# Substitutions in a minibinder against a phasin family protein

Our target was a phasin family protein: MTQNPFTAVFDAQRTALEQSQSFAHEALEAQQTSISAIADVVETSGSLAESNAELTKGAIHAYFDALEASMPEEAAEFDDLRELVDEGFDSATEAQSQSLEAVLEALEESELAYEEFAANYSEVVDSSFDAALEAHKQVEENVEAVAEDVETAADEFDASA

We began with this 66-residue minibinder: MTEKEKIKKIVLIIALTLYQIGNIILAAKVIEEKFDDEELKETAKETAKELIEEAIETTIEEIKNL

Here is the predicted structure of the unmutated complex.
Amino acid sequence: MTQNPFTAVFDAQRTALEQSQSFAHEALEAQQTSISAIADVVETSGSLAESNAELTKGAIHAYFDALEASMPEEAAEFDDLRELVDEGFDSATEAQSQSLEAVLEALEESELAYEEFAANYSEVVDSSFDAALEAHKQVEENVEAVAEDVETAADEFDASA
Amino acid sequence: MTEKEKIKKIVLIIALTLYQIGNIILAAKVIEEKFDDEELKETAKETAKELIEEAIETTIEEIKNL
């Protein structure tokens, strides 16, 4: 096996096939990680947006309270403003919550679809490389047999001299 | 539209713009904390600045059209 000049070529070819298979698996894993990271960012950002709505609304109320203290004759107007802000934030946060839920559902469906795709693709890739490696092994064995036949003939020729 | 009604709409537009700007900043920080890639972090900061600028420009235009 290690004695003929084709062994190094076949070993290099086998190594290239195996490295290609490994790269395909690494690419699939990297994509899965990216989808999960995007979903985590969306979920975390949505949670923070809910907290930000309460914080911003509270800050605006405090600002109105301070202005009202300086302008007590406008108290009814500041009451109207606080109600307007509360209603606006209720509408905006509800619309945002519905959009967030739709985005997270779409990402979850994408992640599940990708997992199914990746499993099926990985099976096809592994079967294809298994077949290619088996064919490569068969070709190597045939070449080694021919090389042995040539070496035997050469030895018989030299011995007849 | 009365002057008081116009003022109330302006207040609401500004309040919601502050909320939007806060959300943009928070989303950029989440990206920066989730990823260690310095090019991605710089892109997140630049994108946040562009979105904030656009939010301000949109707010000015909305107020002008009242």
């Amino acid at each position: 096996m290690t004695q003929n000049p084709f062994t190094a070529v076949f070993d290099a070819q086998r190594t290239a096939l195996e490295q290609s298979q490994s790269f395909a698996h690494e690419a699939l894993e990297a994509q899965q990680t990216s989808i999960s990271a995007i979903a985590d960012v969306v979920e975390t950002s949505g949670s923070l947006a809910e907290s930000n709505a309460e914080l911003t609304k509270g800050a605006i109320h405090a600002y109105f309270d301070a202005l009202e203290a300086s302008m007590p004759e406008e108290a009814a107007e500041f009451d109207d403003l606080r109600e307007l802000v509360d209603e606006g934030f209720d509408s905006a946060t509800e619309a945002q919550s519905q959009s967030l839920e739709a985005v997270l559902e779409a990402l979850e469906e994408s992640e599940l679809a990708y997992e199914e795709f990746a499993a099926n693709y990985s099976e096809v890739v592994d079967s294809s490389f298994d077949a290619a490696l088996e064919a490569h092994k068969q070709v190597e064995e045939n070449v080694e047999a021919v090389a042995e036949d040539v070496e035997t003939a050469a030895d018989e020729f030299d011995a007849s001299a | 539209m009365t002057e008081k009604e116009k003022i109330k709409k302006i207040v609401l537009i500004i309040a919601l713009t502050l909320y939007q700007i806060g959300n943009i900043i928070l989303a950029a920080k989440v990206i920066e904390e989730k990823f260690d890639d310095e090019e991605l972090k710089e892109t997140a900061k630049e994108t946040a600045k562009e979105l904030i600028e656009e939010a301000i420009e949109t707010t000015i235009e909305e107020i002008k059209n009242l």

All structures and binding effects here were computed, and confirming them would take experiments.

## Lys34Asn

The starting design was our first reference, the best design so far, from which each mutant was made. Asparagine replaced binder Lys34, which lay against target Ala37 and Val41 and formed a salt bridge with Asp40. The substitution was predicted to be harmful. No reliable bound arrangement emerged, perhaps because a short, neutral amide could not replace the charge pair.

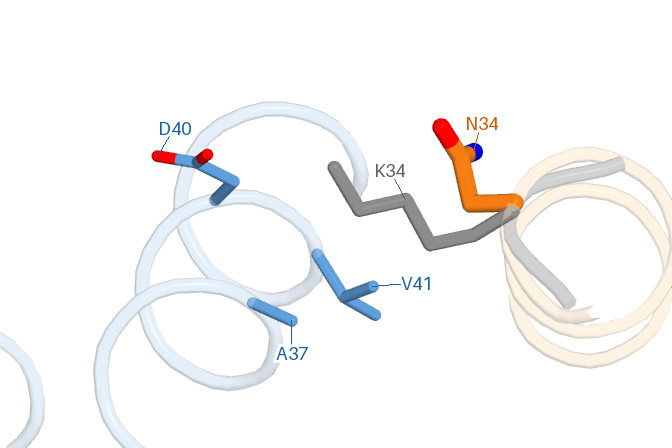
Lys34Asn near target Ala37, Asp40 and Val41, with the old side chain gray, the new one orange and target residues blue. These views use one predicted model apiece and draw its polar contacts as dashes; the text counts only contacts that most of the models share.

## Ala15Leu

Binder Ala15, which only grazed target Thr56, Ile60, Val85 and Phe89, became leucine. This came out as harmful in the prediction, and the mutant's placement was uncertain. Those surroundings were largely hydrophobic, but may have had little room to spare.

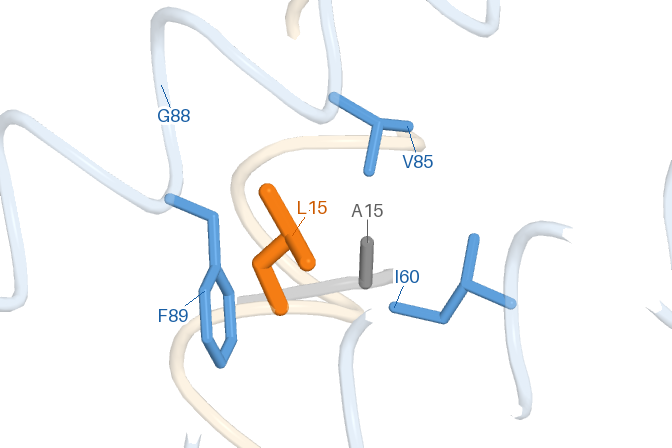
Ala15Leu among target Ile60, Val85, Gly88 and Phe89.

## Leu26Gln

Glutamine took the place of binder Leu26, which rested on target Leu48 and Asn52. The computed effect was harmful. With no trustworthy model of the complex, the cause remained unclear, and we could not simply blame polarity.

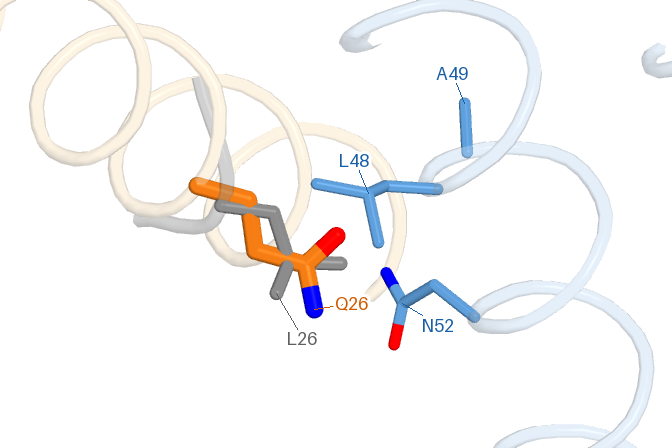
Leu26Gln beside target Leu48, Ala49 and Asn52.

## Ala15Ile

Back at binder position 15, isoleucine replaced the alanine that brushed target Ile60, Val85 and Phe89. It was predicted to be harmful, and its contacts could not be assigned reliably. Isoleucine's branch near the backbone may have crowded a spot where the helix approached the target closely.

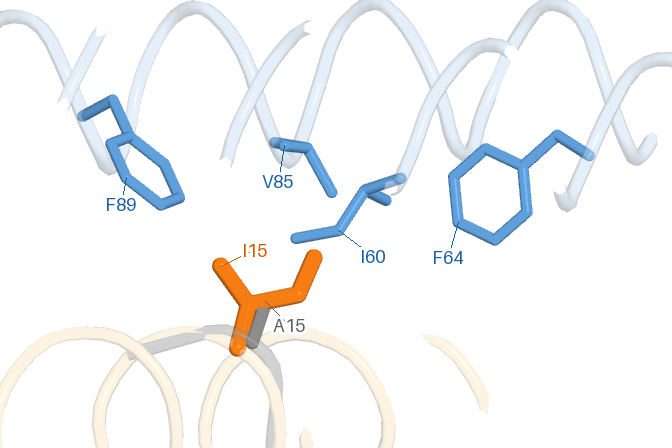
Ala15Ile laid onto the reference's pose, with target Ile60, Phe64, Val85 and Phe89.

## Ala15Glu

The same binder alanine, with its light touch on that hydrophobic patch, then became glutamate. The modelled effect was harmful, with no settled binding position. Burying a charge was probably costly, although extra bulk was the feature shared with leucine and isoleucine. The starting design remained the reference.

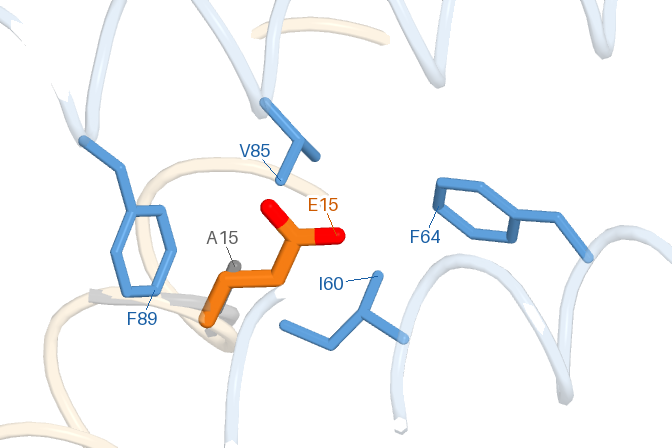
Ala15Glu superimposed on the reference's pose, near target Ile60, Phe64, Val85 and Phe89.

## Tyr19Trp

Tryptophan replaced binder Tyr19. The tyrosine sat against target Asn52, Ala53 and Phe89 and hydrogen-bonded to Gln96 and the backbone of Ala49, while its own backbone bonded to Asn52.

This substitution was predicted to be very helpful, and the mutant became the reference. Trp19 kept the packing and the bonds to target Ala49 and Asn52, reached Ala92 and Thr93, and leaned on Gln96 instead of bonding to it. The larger indole probably covered more surface while still offering a hydrogen-bond donor. That apparently outweighed losses elsewhere: binder Lys8 lost its salt bridge to target Glu77 and its contact with Leu81, and binder Val11 left target Phe64.

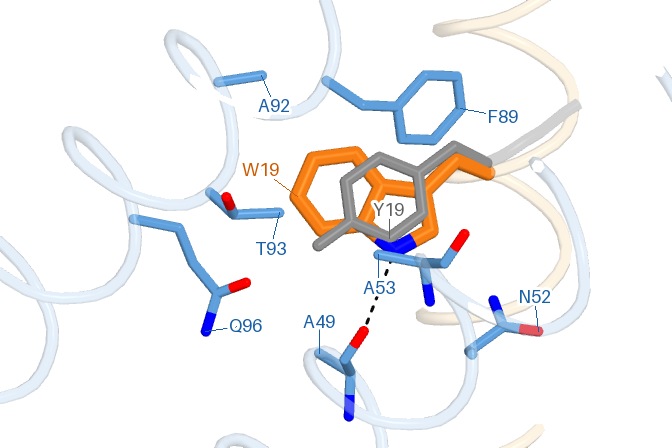
Tyr19Trp with target Ala49, Asn52, Ala53, Phe89, Ala92, Thr93 and Gln96.

## Leu16Phe

About a helical turn away, binder Leu16, which touched target Phe89, became phenylalanine. The prediction was a helpful change, carried forward alongside Trp19. The ring spanned target Gly88, Phe89 and Ala92, and binder Ala15 settled against Phe89, although binder Lys8 lost its salt bridge to target Asp80. The small glycine and alanine likely left a shallow shelf suited to a flat ring.

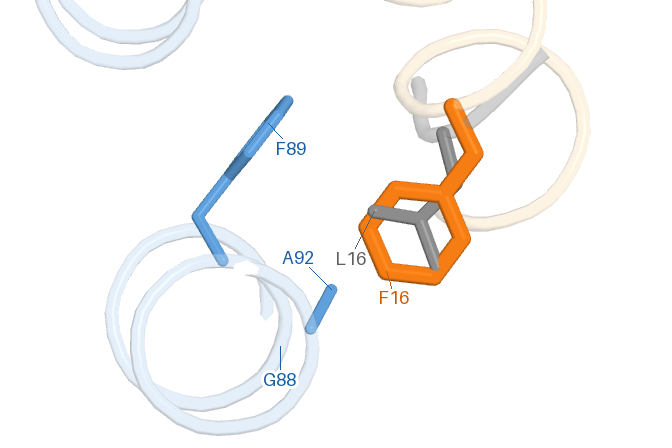
Leu16Phe against target Gly88, Phe89 and Ala92.

## Phe16Asp

What about aspartate in place of binder Phe16, on that shelf of target Gly88, Phe89 and Ala92? It was predicted to be very harmful. No convincing complex formed in the modelling, plausibly because a short, charged group both gave up the ring's coverage and faced a nonpolar surface.

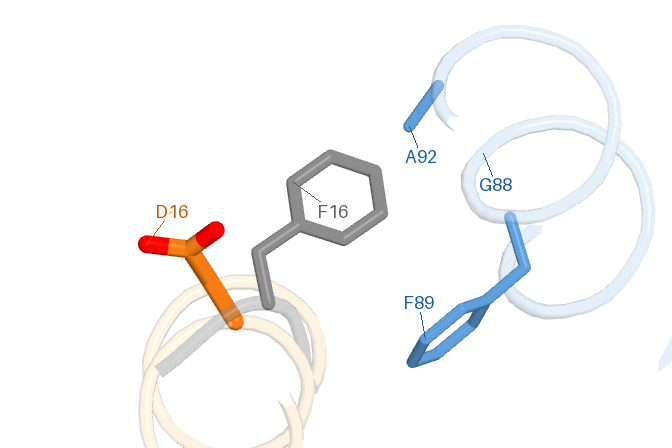
Phe16Asp beside target Gly88, Phe89 and Ala92.

## Leu26Tyr/Val30Met

This mutant put tyrosine at binder Leu26, which contacted target Leu48 and Asn52, and methionine at binder Val30, which contacted target Val41 and Thr44. Together they were computed to be very harmful, leaving the bound geometry undetermined. Either larger side chain might have pushed the helix away, but their effects could not be separated.

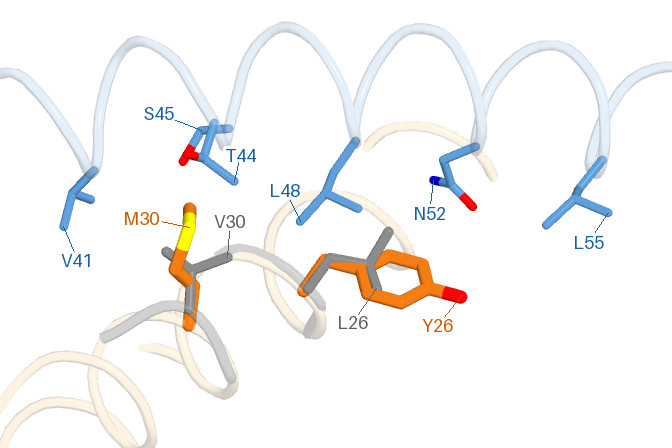
Leu26Tyr/Val30Met with target Val41, Thr44, Ser45, Leu48, Asn52 and Leu55.

## Ala55Thr

On the binder's second helix, Ala55 had no lasting contact with the target and became threonine. The substitution was predicted to be harmless, with no clear gain, so the reference stood. Threonine also stayed out of the interface, which probably explained the indifference.

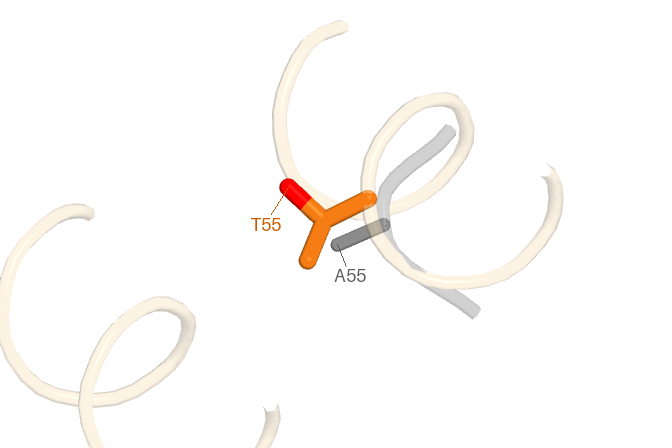
Ala55Thr, with no target residue close enough to be drawn.

## Trp19Asn

Asparagine replaced binder Trp19, which stretched from target Ala49, Asn52 and Ala53 across to Phe89, Ala92, Thr93 and Gln96. The predicted effect was very harmful, and the mutant could not be placed with confidence. An amide could still donate a hydrogen bond, but presumably could not fill the indole's space.

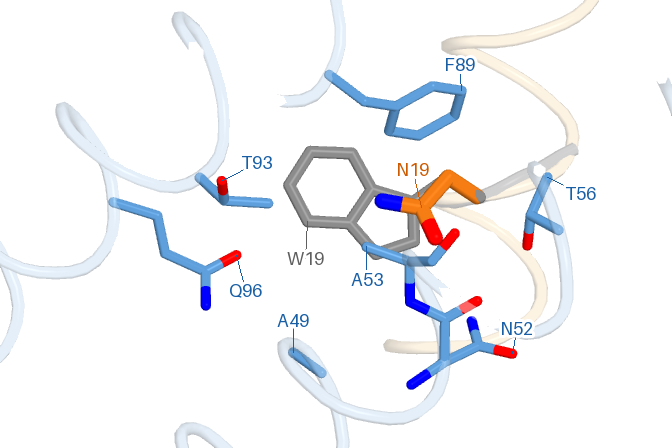
Trp19Asn laid onto the reference's pose, with target residues including Ala49, Asn52, Phe89 and Gln96.

## Trp19Thr/Lys34Asn

Here threonine replaced binder Trp19, seated between target Asn52 and Phe89, and asparagine replaced binder Lys34, then resting on target Asp40 and Val41. The pair came out as very harmful in the prediction, without a dependable bound structure. Losing the large ring was a likely cause, but Lys34Asn had been unfavorable alone, so both may have contributed.

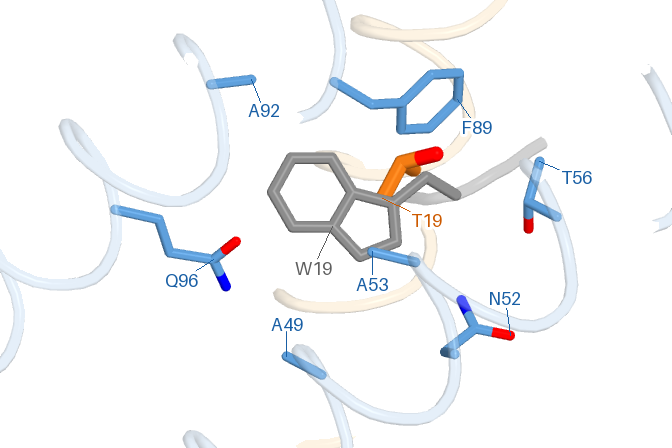
Trp19Thr with target Ala49, Asn52, Ala53, Thr56, Phe89, Ala92 and Gln96.

## Leu26Asp

Binder Leu26, still against target Leu48 and Asn52, now became aspartate. This was predicted to be harmless, about level with the reference, and was not retained. Asp26 touched target Leu48 and hydrogen-bonded to Asn52, whose backbone partner on the binder shifted from Trp19 to Gly22. The new bond may have offset the loss of hydrophobic surface. Glutamine had fared worse here, but before Trp19 and Phe16 were present, so the comparison was indirect.

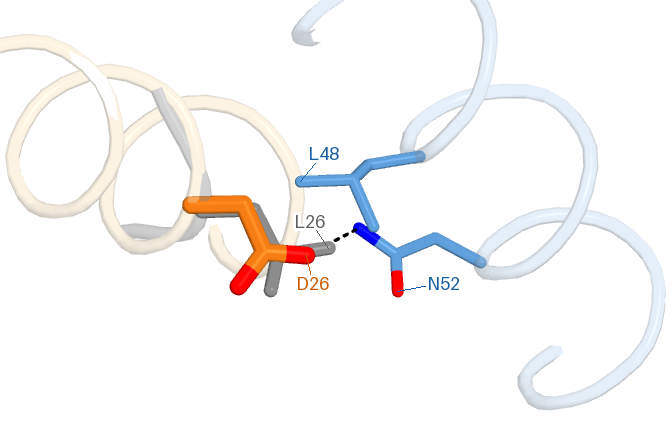
Leu26Asp beside target Leu48 and Asn52.

## Leu12Ala/Val30Ala

Alanines replaced binder Leu12, which met target Leu84, and binder Val30, which met target Val41 and Thr44. The combination was predicted to be very harmful, and no clear binding mode remained. Trimming both side chains probably removed hydrophobic support on either side of the aromatic center, though neither could be blamed individually.

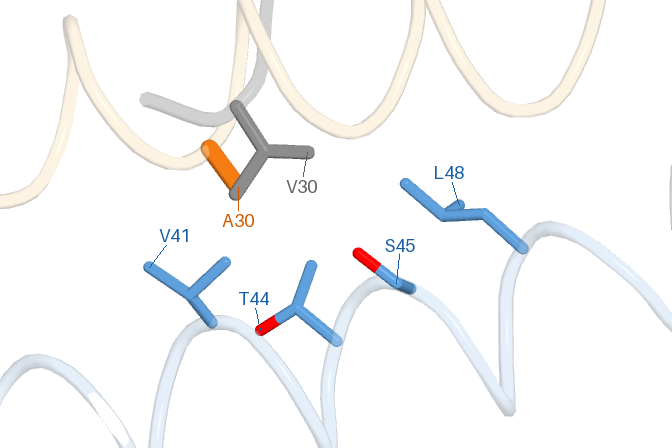
Val30Ala near target Val41, Thr44, Ser45 and Leu48.

## Lys8Arg/Leu40Ile

Binder Lys8, by now lying against target Leu84, became arginine, while Leu40, on the binder's second helix and without steady target contact, became isoleucine. The computed effect was helpful, and both entered the reference. Arg8 stayed on target Leu84, Ile40 remained outside the interface, and binder Lys4 gained a salt bridge to target Asp80. A small adjustment in how the helix sat might have explained this, but either substitution could have caused it.

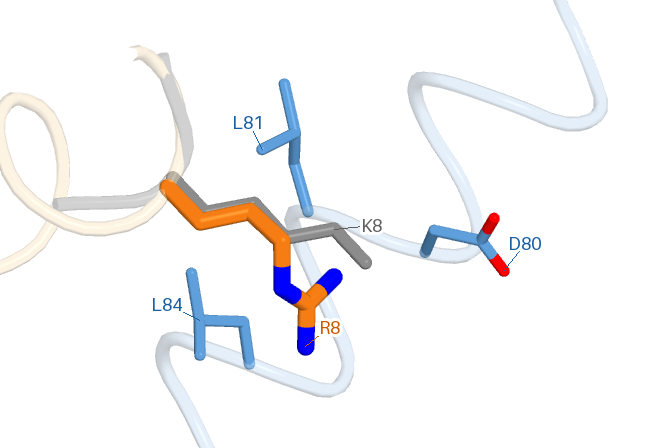
Lys8Arg with target Asp80, Leu81 and Leu84.

## Arg8Lys/Val30Leu

This mutant returned binder Arg8, on target Leu84, to lysine and changed binder Val30, on target Val41 and Thr44, to leucine. It was predicted to be very harmful. Lys8 kept its partner, and Leu30 even added target Ser45, but the salt bridge from binder Lys4 to target Asp80 disappeared. That loss, or crowding by leucine, may have mattered. Touching more of the target was no guarantee of a better fit.

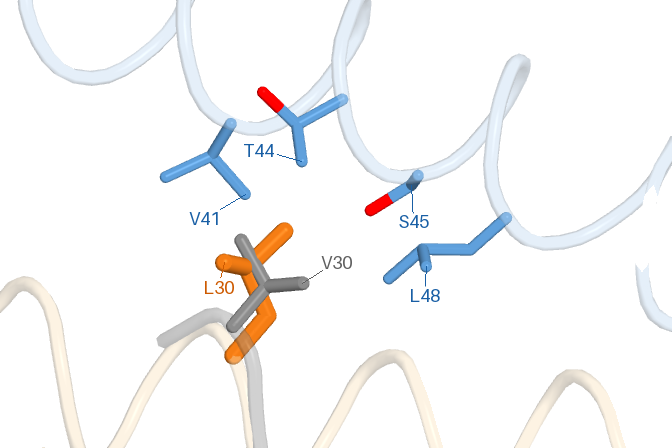
Val30Leu against target Val41, Thr44, Ser45 and Leu48.

## Arg8Val/Phe16Leu

Valine replaced binder Arg8, next to target Leu84, and leucine replaced binder Phe16, over target Gly88, Phe89 and Ala92. The modelling judged this very harmful and gave no secure placement. Undoing the favorable phenylalanine probably contributed, while the cost of shortening position 8 stayed unresolved.

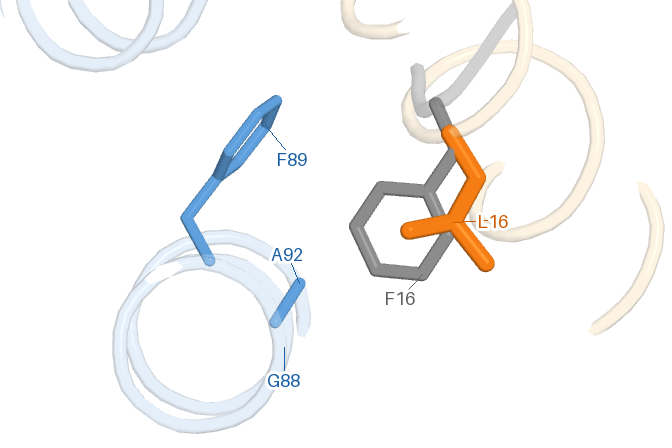
Phe16Leu superimposed on the reference's pose, with target Gly88, Phe89 and Ala92.

## Trp19Asn, with Arg8 and Ile40 present

In the current reference, binder Trp19 still bonded to target Ala49 and Asn52 and covered the surface around Phe89. Changing it to asparagine was predicted to be very harmful, as before. The complex was again poorly defined, suggesting that the intervening substitutions had not made the indole dispensable.

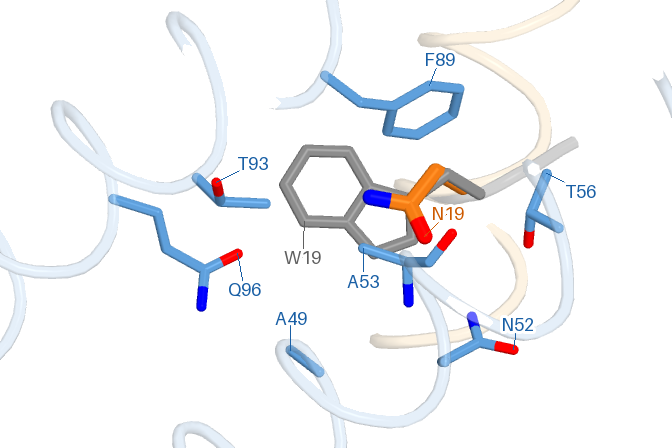
Trp19Asn overlaid on the reference's pose, among target residues including Ala49, Asn52, Phe89 and Gln96.

## Leu12Lys

Lysine replaced binder Leu12, which lay against target Leu84. The substitution was predicted to be very harmful, and the reference stood. Lys12 still touched Leu84, so the contacts alone did not explain the result. Bringing a charge into a hydrophobic spot was one possible cost.

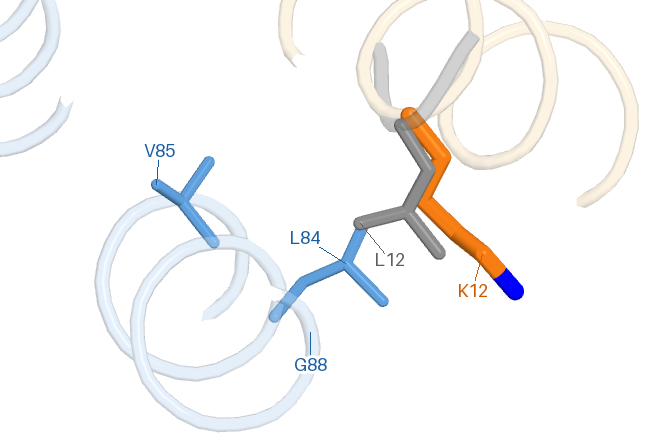
Leu12Lys near target Leu84, Val85 and Gly88.

## Lys8Arg/Leu16Phe/Tyr19Trp/Leu40Ile

The best design carried these four substitutions, had a confidently modelled interface, and was predicted to be far better than the start.

Its sequence was: MTEKEKIRKIVLIIAFTLWQIGNIILAAKVIEEKFDDEEIKETAKETAKELIEEAIETTIEEIKNL

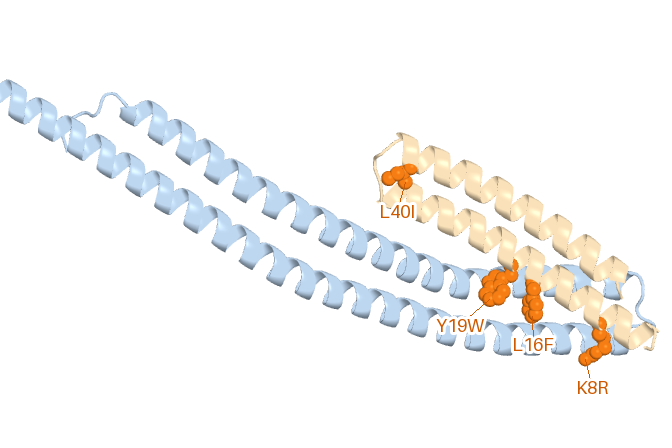
The whole final complex, with the target pale blue, the binder pale orange and the side chains that differ from the start as orange spheres.

So what did this target want? The predictions favored a binder that engaged it through one long helix with an aromatic center. Tryptophan at 19 combined broad packing with a hydrogen bond to the backbone of target Ala49, and phenylalanine at 16 covered target Gly88, Phe89 and Ala92. Beside them, binder position 15 did best as a small alanine.

On the flanks, the predictions favored binder Leu12 against target Leu84 and binder Lys34 near target Asp40. They also favored keeping binder Val30 against target Val41 and Thr44, although it was never changed alone. Binder Arg8 and Ile40 were favored as a pair, accompanied by a salt bridge from binder Lys4 to target Asp80. Position 26 accepted leucine or a hydrogen-bonding aspartate, though glutamine was unfavorable in the starting design.

The binder changes to avoid, according to the predictions, were larger side chains at 15, small polar ones at 19, aspartate at 16, lysine at 12 and asparagine at 34.